Replacements in a nanobody against an HMA domain-containing protein

The target was an HMA domain-containing protein from Cytophagales: MDKQIKFKTNVKCGACVAGITPAMDNLKAKHWEVDLTSPDRILTVQGEIKPEEIKAALDRSGYKGESI

The starting nanobody, numbered sequentially rather than by an antibody scheme, was: QVQLQESGGGLVQAGGSLRLSCAASGHLADVYAFGWFRQAPGKEREFVGAIIWSDGSTSYADSVKDRFTISRDNAKNTVYLEMNNLKPEDTAVYYCAASARITNRLRDERRYNYWGQGTQVTVSS

Structure prediction before any mutation:
């Protein structure tokens, strides 16, 4: 079963794709998504990715994230 | 909080063309993408294509690639599915759906939060 890591983020809207998508794709995760119906804009990452790598990718995109 | 209404379905001869419309209303600021799905009698619902709202980029199922085109009209908050060279196997109920998830898995219907009621397309031979 693949591991899931969740972050609270400050991603605001669907038009934020250009900033976050390249960074998330570079992680080579099995799956990733940001739930815009969640007030906390929960990012879920599946695969063997360390939380610090996810945090760094968010930072490079100009977003903030906090591991849950 | 997002409402979707499909229109434009009907009966068409094989080889013909049809354009479906999906009018969206409600809280559209959180919508990342729109998708078209279809379900033929006795079959599971299948992905047809998707459009990312912010930049208009599209993707399609292999079975409809080069025959179907998805487009948008930002002013009317409307997504279109233009279907050309229709075949009897394209007969189905066509659904418009909207995703409030930023994701690389838009082919998966489980990523879509809002759905229209569907419009019937029938292609006669």
């Amino acid at each position: 079963m693949d591991k899931q890591i969740k972050f609270k983020t400050n991603v605001k809207c669907g038009a934020c794709v250009a900033g976050i998508t390249p960074a998330m794709d570079n992680l080579k995760a099995k799956h990733w998504e940001v739930d815009l119906t969640s007030p906390d804009r929960i990012l879920t990452v599946q695969g063997e990715i360390k939380p610090e790598e996810i945090k760094a990718a968010l930072d490079r995109s100009g977003y903030k994230g906090e591991s849950i | 909080q997002v409402q979707l209404q499909e229109s434009g379905g009907g009966l068409v001869q094989a080889g013909g063309s049809l354009r479906l419309s999906c009018a969206a209303s409600g809280h559209l600021a959180d919508v990342y993408a729109f998708g078209w799905f279809r379900q033929a009698p006795g079959k599971e619902r299948e992905f047809v294509g998707a459009i990312i709202w912010s930049d208009g980029s599209t993707s399609y199922a292999d079975s409809v690639k080069d025959r179907f085109t998805i487009s948008r009209d930002n002013a009317k908050n409307t997504v279109y599915l233009e279907m050309n060279n229709l075949k009897p196997e394209d007969t189905a109920v066509y659904y418009c759906a909207a995703s409030a998830r930023i994701t690389n898995r838009l082919r998966d219907e489980r990523r879509y939060n809002y759905w229209g009621q569907g419009t019937q397309v029938t292609v006669s031979s």

All structures and effects on binding described here were computed predictions, not laboratory measurements.

The first mutant carried N113R in the binder's CDR3, where the asparagine had only grazed target T37. Its predicted binding was far weaker than that of the starting design, which remained the reference, meaning the best design so far. The mutant could not be placed reliably on the target, so its contacts offered no explanation.

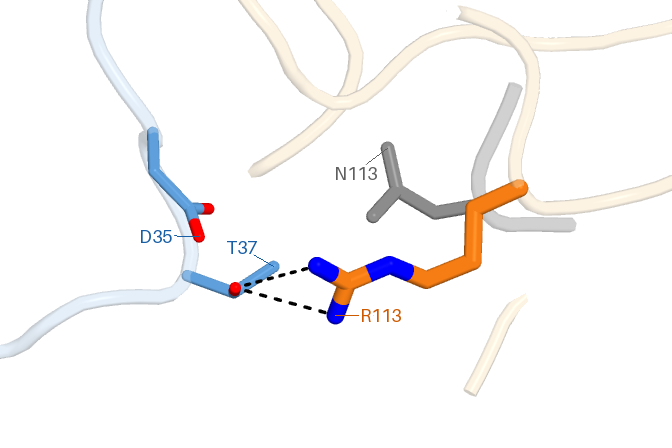
N113R is shown with target D35 and T37, with the old side chain in gray, the new one in orange and target residues in blue. Only one of the repeated predictions is pictured each time, with dashes for its possible hydrogen bonds; only those that persist from model to model count as bonds in the text.

Y32N replaced a CDR1 tyrosine that had rested against target V17. For predicted binding, the replacement was beneficial, and this mutant became the reference. N32 made only marginal contact with target G14, V17 and L36, but the CDR3 contacts changed. Binder I102 gained packing against target C16 and I20 while losing it against V34, and binder N104 gained a backbone hydrogen bond with target W32. The salt bridge from binder R101 to target D35 disappeared. Removing the bulky ring may have let CDR3 settle more favorably along the target strand.

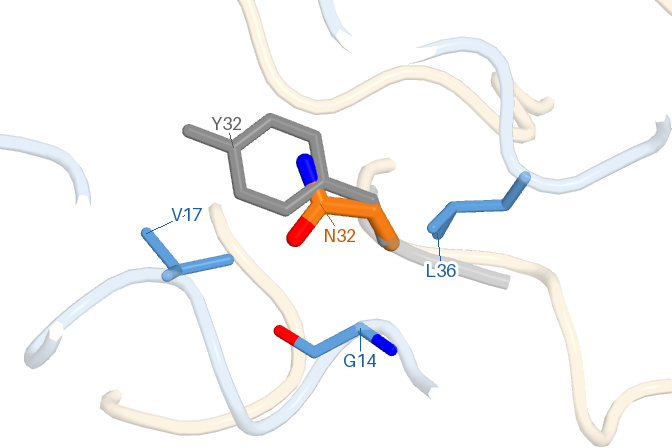
Y32N is shown with target G14, V17 and L36.

The next mutant combined R101I, I102W and R105S in CDR3. R101 had formed a salt bridge with target E33, I102 had nestled among target C16, V17, I20, W32 and L36, and R105 had lain against target H31. Here the replacements lowered predicted binding sharply and were discarded. No dependable complex emerged. Tryptophan may have been too large for the hydrophobic site around I102, although its effect was not isolated.

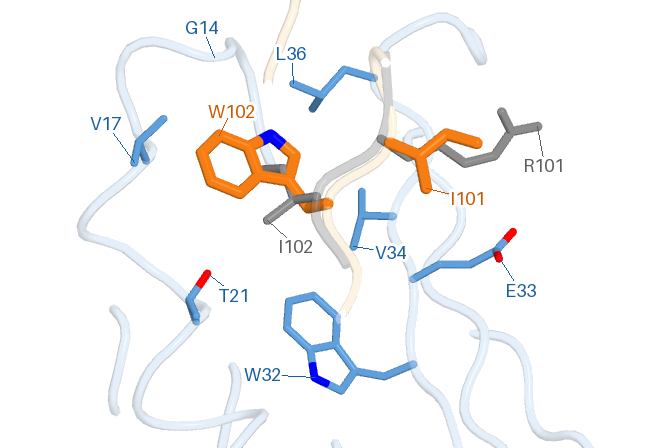
I102W and R101I are shown with target G14, V17, T21, W32, E33, V34 and L36.

A100M, R101Y and R105S were then made together in CDR3. A100 had shared a backbone hydrogen bond with target L36, while R101 and R105 had contacted target E33 and H31, respectively. The outcome was a predicted gain in binding, and all three replacements entered the reference. M100 kept the backbone bond and added packing against target T37, Y101 lay across target E33 and D35, and S105 hydrogen-bonded to target H31, which lost its bond to binder R111. The added packing may have outweighed the lost salt bridge, but no single replacement could be credited.

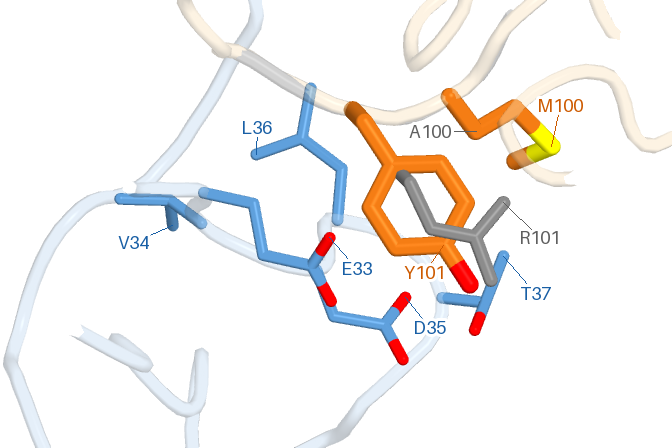
A100M and R101Y are shown with target E33, V34, D35, L36 and T37.

R111Q altered a CDR3 arginine that had packed against target E33 and formed a salt bridge with it. Applied to this binder, the replacement was predicted to benefit binding, and it was carried forward. Q111 engaged E33 through a hydrogen bond instead. A shorter, neutral side chain may have satisfied the carboxylate at a lower cost in desolvation and flexibility.

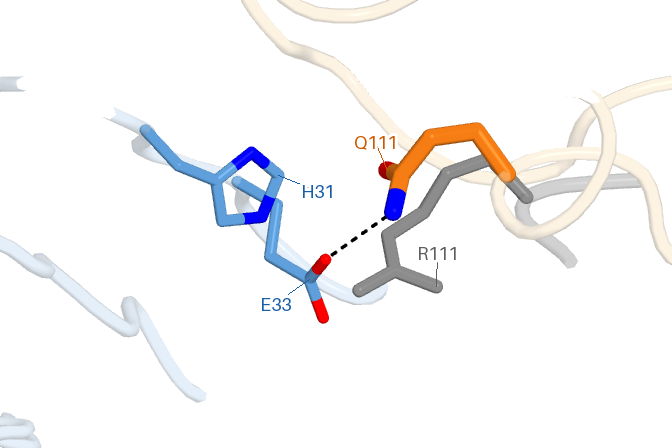
R111Q is shown with target H31 and E33.

Another mutant joined S54A in CDR2 with M100A and Q111L in CDR3. S54 had brushed target G14, A15 and V17, the M100 side chain had met target T37, and Q111 had hydrogen-bonded to target E33. Overall, the combination pushed predicted binding downward, and the reference stood. A54 grazed only V17, A100 kept the backbone bond to target L36 but lost T37, and L111 lay against target H31 and E33 without a hydrogen bond. Binder N104 also lost its bond to the backbone of target A29. Any of these losses could have contributed.

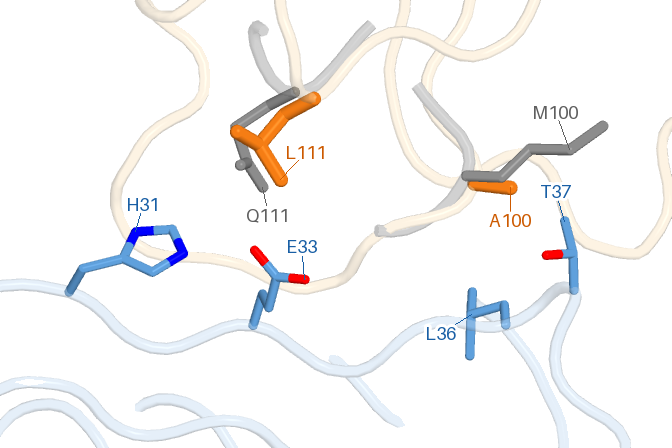
M100A and Q111L are shown with target H31, E33, L36 and T37.

D30N neutralized a CDR1 aspartate that had formed a salt bridge with target R41. This mutant's modelled binding was on par with that of the reference, which was retained. N30 rested against target L36 instead, suggesting that the salt bridge contributed little or that the new contact compensated for it.

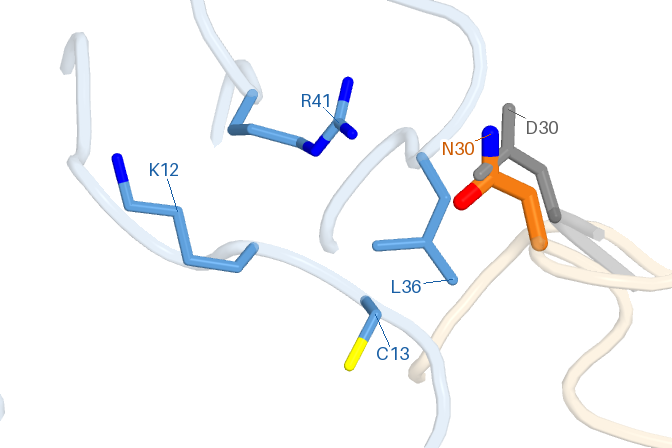
D30N is shown with target K12, C13, L36 and R41.

T103V changed a CDR3 threonine that had hydrogen-bonded to the backbone of target W32 and packed against E33. In terms of predicted binding, the replacement was highly detrimental and was not kept. The mutant had no well-defined bound position. Because valine resembles threonine in shape but lacks its hydroxyl, the missing hydrogen bond was the likely cause.

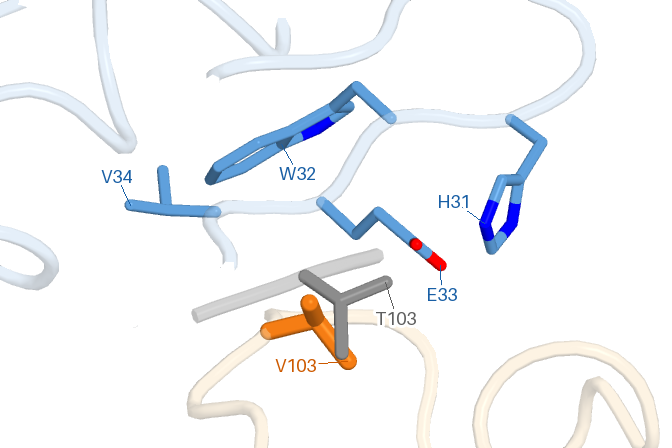
T103V is shown with target H31, W32, E33 and V34.

I102L moved the branch point of the CDR3 side chain that, in the current reference, contacted target C16, V17, W32 and L36. Here the replacement greatly lowered computed binding, and isoleucine stayed. L102 preserved the backbone hydrogen bond with target V34 but packed only against W32. The site therefore appeared to require a particular shape as well as hydrophobicity.

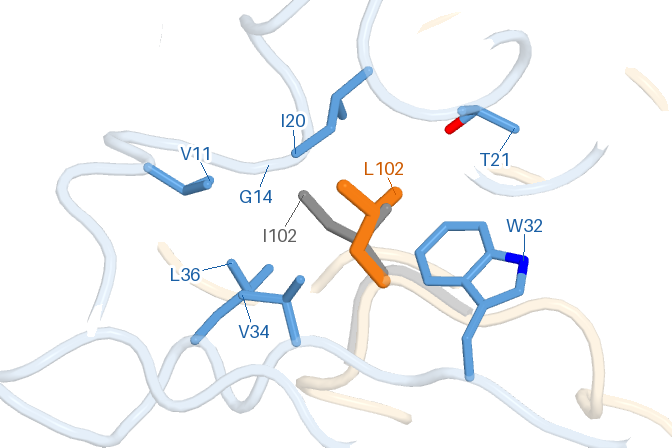
I102L is shown with target V11, G14, I20, T21, W32, V34 and L36.

D30E, S54R and T103K together altered all three CDRs. D30 had paired with target R41, S54 had lightly touched target G14, A15 and V17, and T103 had engaged the target's W32 backbone and E33. The result was a large predicted loss of binding, leaving the reference unchanged. The modelled complex was too uncertain to reveal new contacts or apportion the loss.

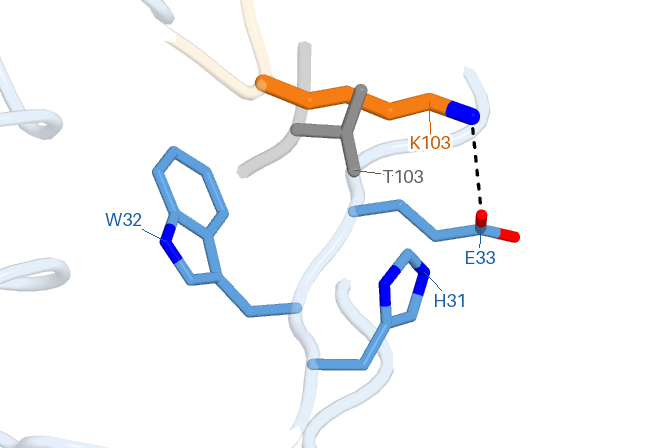
T103K is shown with target H31, W32 and E33.

T103K was then made alone, replacing the same threonine beside target W32 and E33. In this binder it was predicted to be strongly detrimental to binding, and it was dropped. Again no reliable arrangement was found. Lysine was thus sufficient for a large loss, despite the nearby acidic E33. Like valine, it probably could not reproduce the short hydrogen bond from threonine to the target backbone.

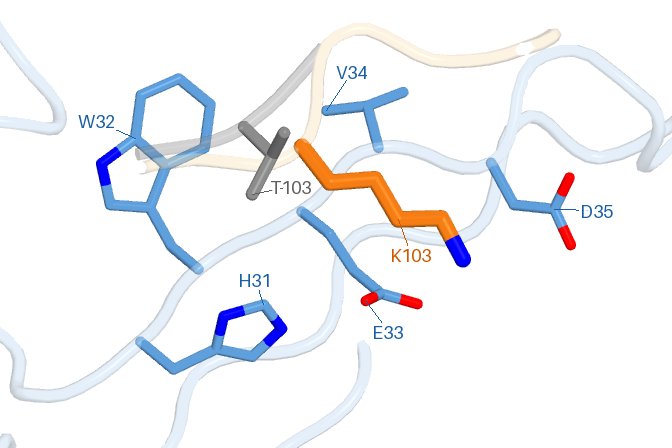
T103K, laid onto the earlier design's pose, is shown with target H31, W32, E33, V34 and D35.

Y101D replaced the CDR3 tyrosine that had lain across target E33 and D35. In short, it drove predicted binding steeply downward and was rejected. No trustworthy contacts could be assigned. A carboxylate beside two acidic target residues would probably be repelled, and the packing surface of the ring was also gone.

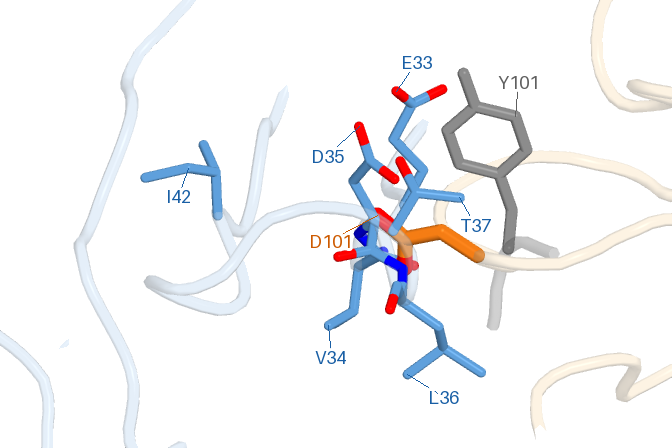
Y101D, laid onto the earlier design's pose, is shown with target E33, V34, D35, L36, T37 and I42.

Q111H exchanged the CDR3 glutamine that had hydrogen-bonded to target E33. Binding of this mutant was predicted to be far weaker than that of the reference, so glutamine remained. H111 still bonded to E33, but binder I102 lost contact with target C16, and binder N104 lost its bond to the backbone of target A29. The rigid ring may have displaced the loop at some distance from the replacement.

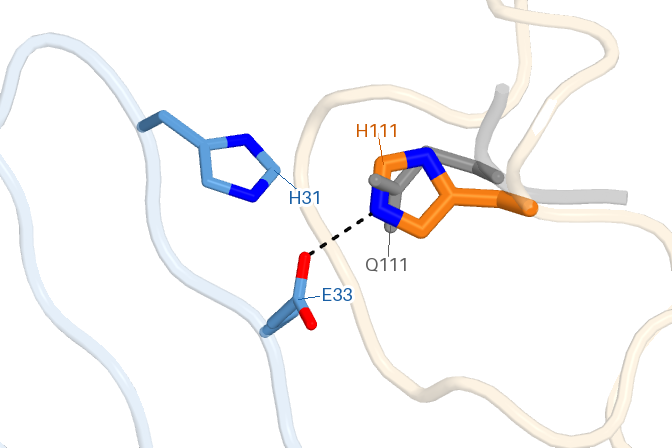
Q111H is shown with target H31 and E33.

Y101L put an aliphatic side chain in place of the CDR3 ring covering target E33 and D35. As far as predicted binding went, it was very detrimental, and tyrosine was retained. L101 touched the same two residues, so the contacts did not explain the loss. A broad, flat ring with a polar hydroxyl may suit this acidic surface better than leucine does.

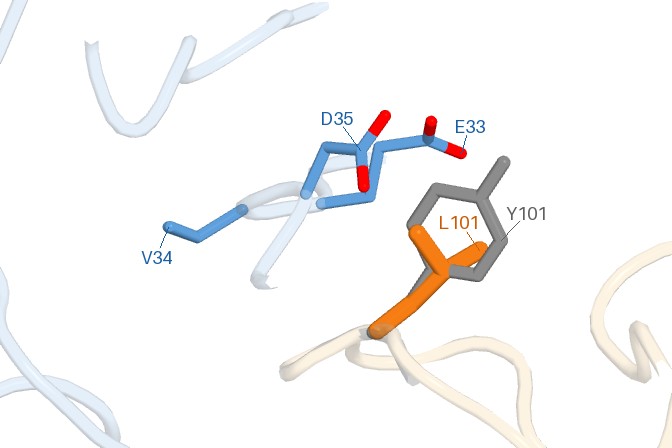
Y101L is shown with target E33, V34 and D35.

I102V shortened the CDR3 isoleucine lodged against target C16, V17, W32 and L36. Here the replacement reduced expected binding and was not adopted. V102 kept the backbone bond with target V34 and all the packing except that against C16. The loss was milder than with leucine, plausibly because valine preserved the beta branching of isoleucine and gave up only some reach.

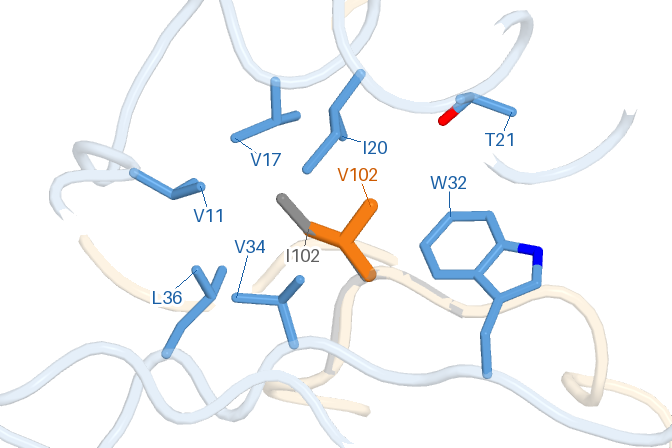
I102V is shown with target V11, V17, I20, T21, W32, V34 and L36.

D30Q substituted a longer, neutral side chain for the CDR1 aspartate paired with target R41. The outcome was no real change in predicted binding, and the reference was kept. Q30 packed against target L36 and hydrogen-bonded to its backbone. As with asparagine, the salt bridge appeared to be exchangeable for contact with L36.

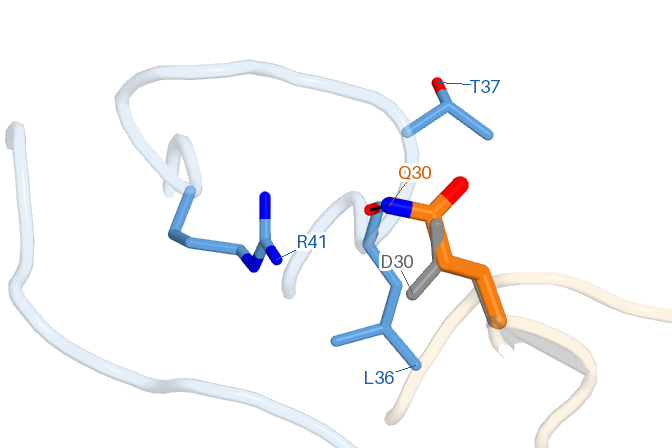
D30Q is shown with target L36, T37 and R41.

The best design overall carried Y32N, A100M, R101Y, R105S and R111Q. Its interface was modelled with confidence, and its predicted binding was far better than that of the starting nanobody. Its sequence was: QVQLQESGGGLVQAGGSLRLSCAASGHLADVNAFGWFRQAPGKEREFVGAIIWSDGSTSYADSVKDRFTISRDNAKNTVYLEMNNLKPEDTAVYYCAASMYITNSLRDERQYNYWGQGTQVTVSS

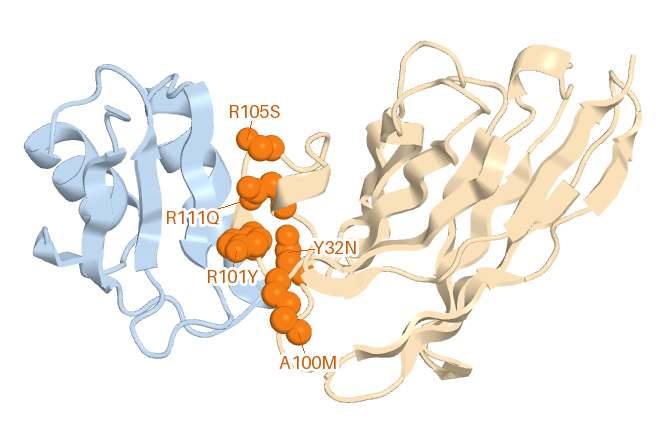
The final complex is shown with the target in pale blue, the binder in pale orange and the side chains that differ from the start as orange spheres.

Taken together, the predictions favored a binder whose CDR3 ran along the target strand, with binder positions 100, 102 and 104 making backbone hydrogen bonds to target L36, V34 and W32. The side chains at binder positions 101 to 103 were especially sensitive. Tyrosine was preferred at 101 to cover target E33 and D35, isoleucine at 102 to fit among target C16, V17, W32 and L36, and threonine at 103 to bond to the W32 backbone.

Around this core, the predictions favored glutamine at binder position 111, facing target E33, and the smaller asparagine over tyrosine at binder position 32. Binder M100 against target T37 and binder S105 against target H31 were supported only as part of a combination, while binder position 30 accepted aspartate or either amide. The choices to avoid in the binder were aspartate or leucine at 101, a shorter or differently branched side chain at 102, loss of the hydroxyl at 103, histidine at 111 and arginine at 113. Although the target strand was acidic, close fit and well-placed neutral hydrogen bonds appeared to serve predicted binding better than positive charge.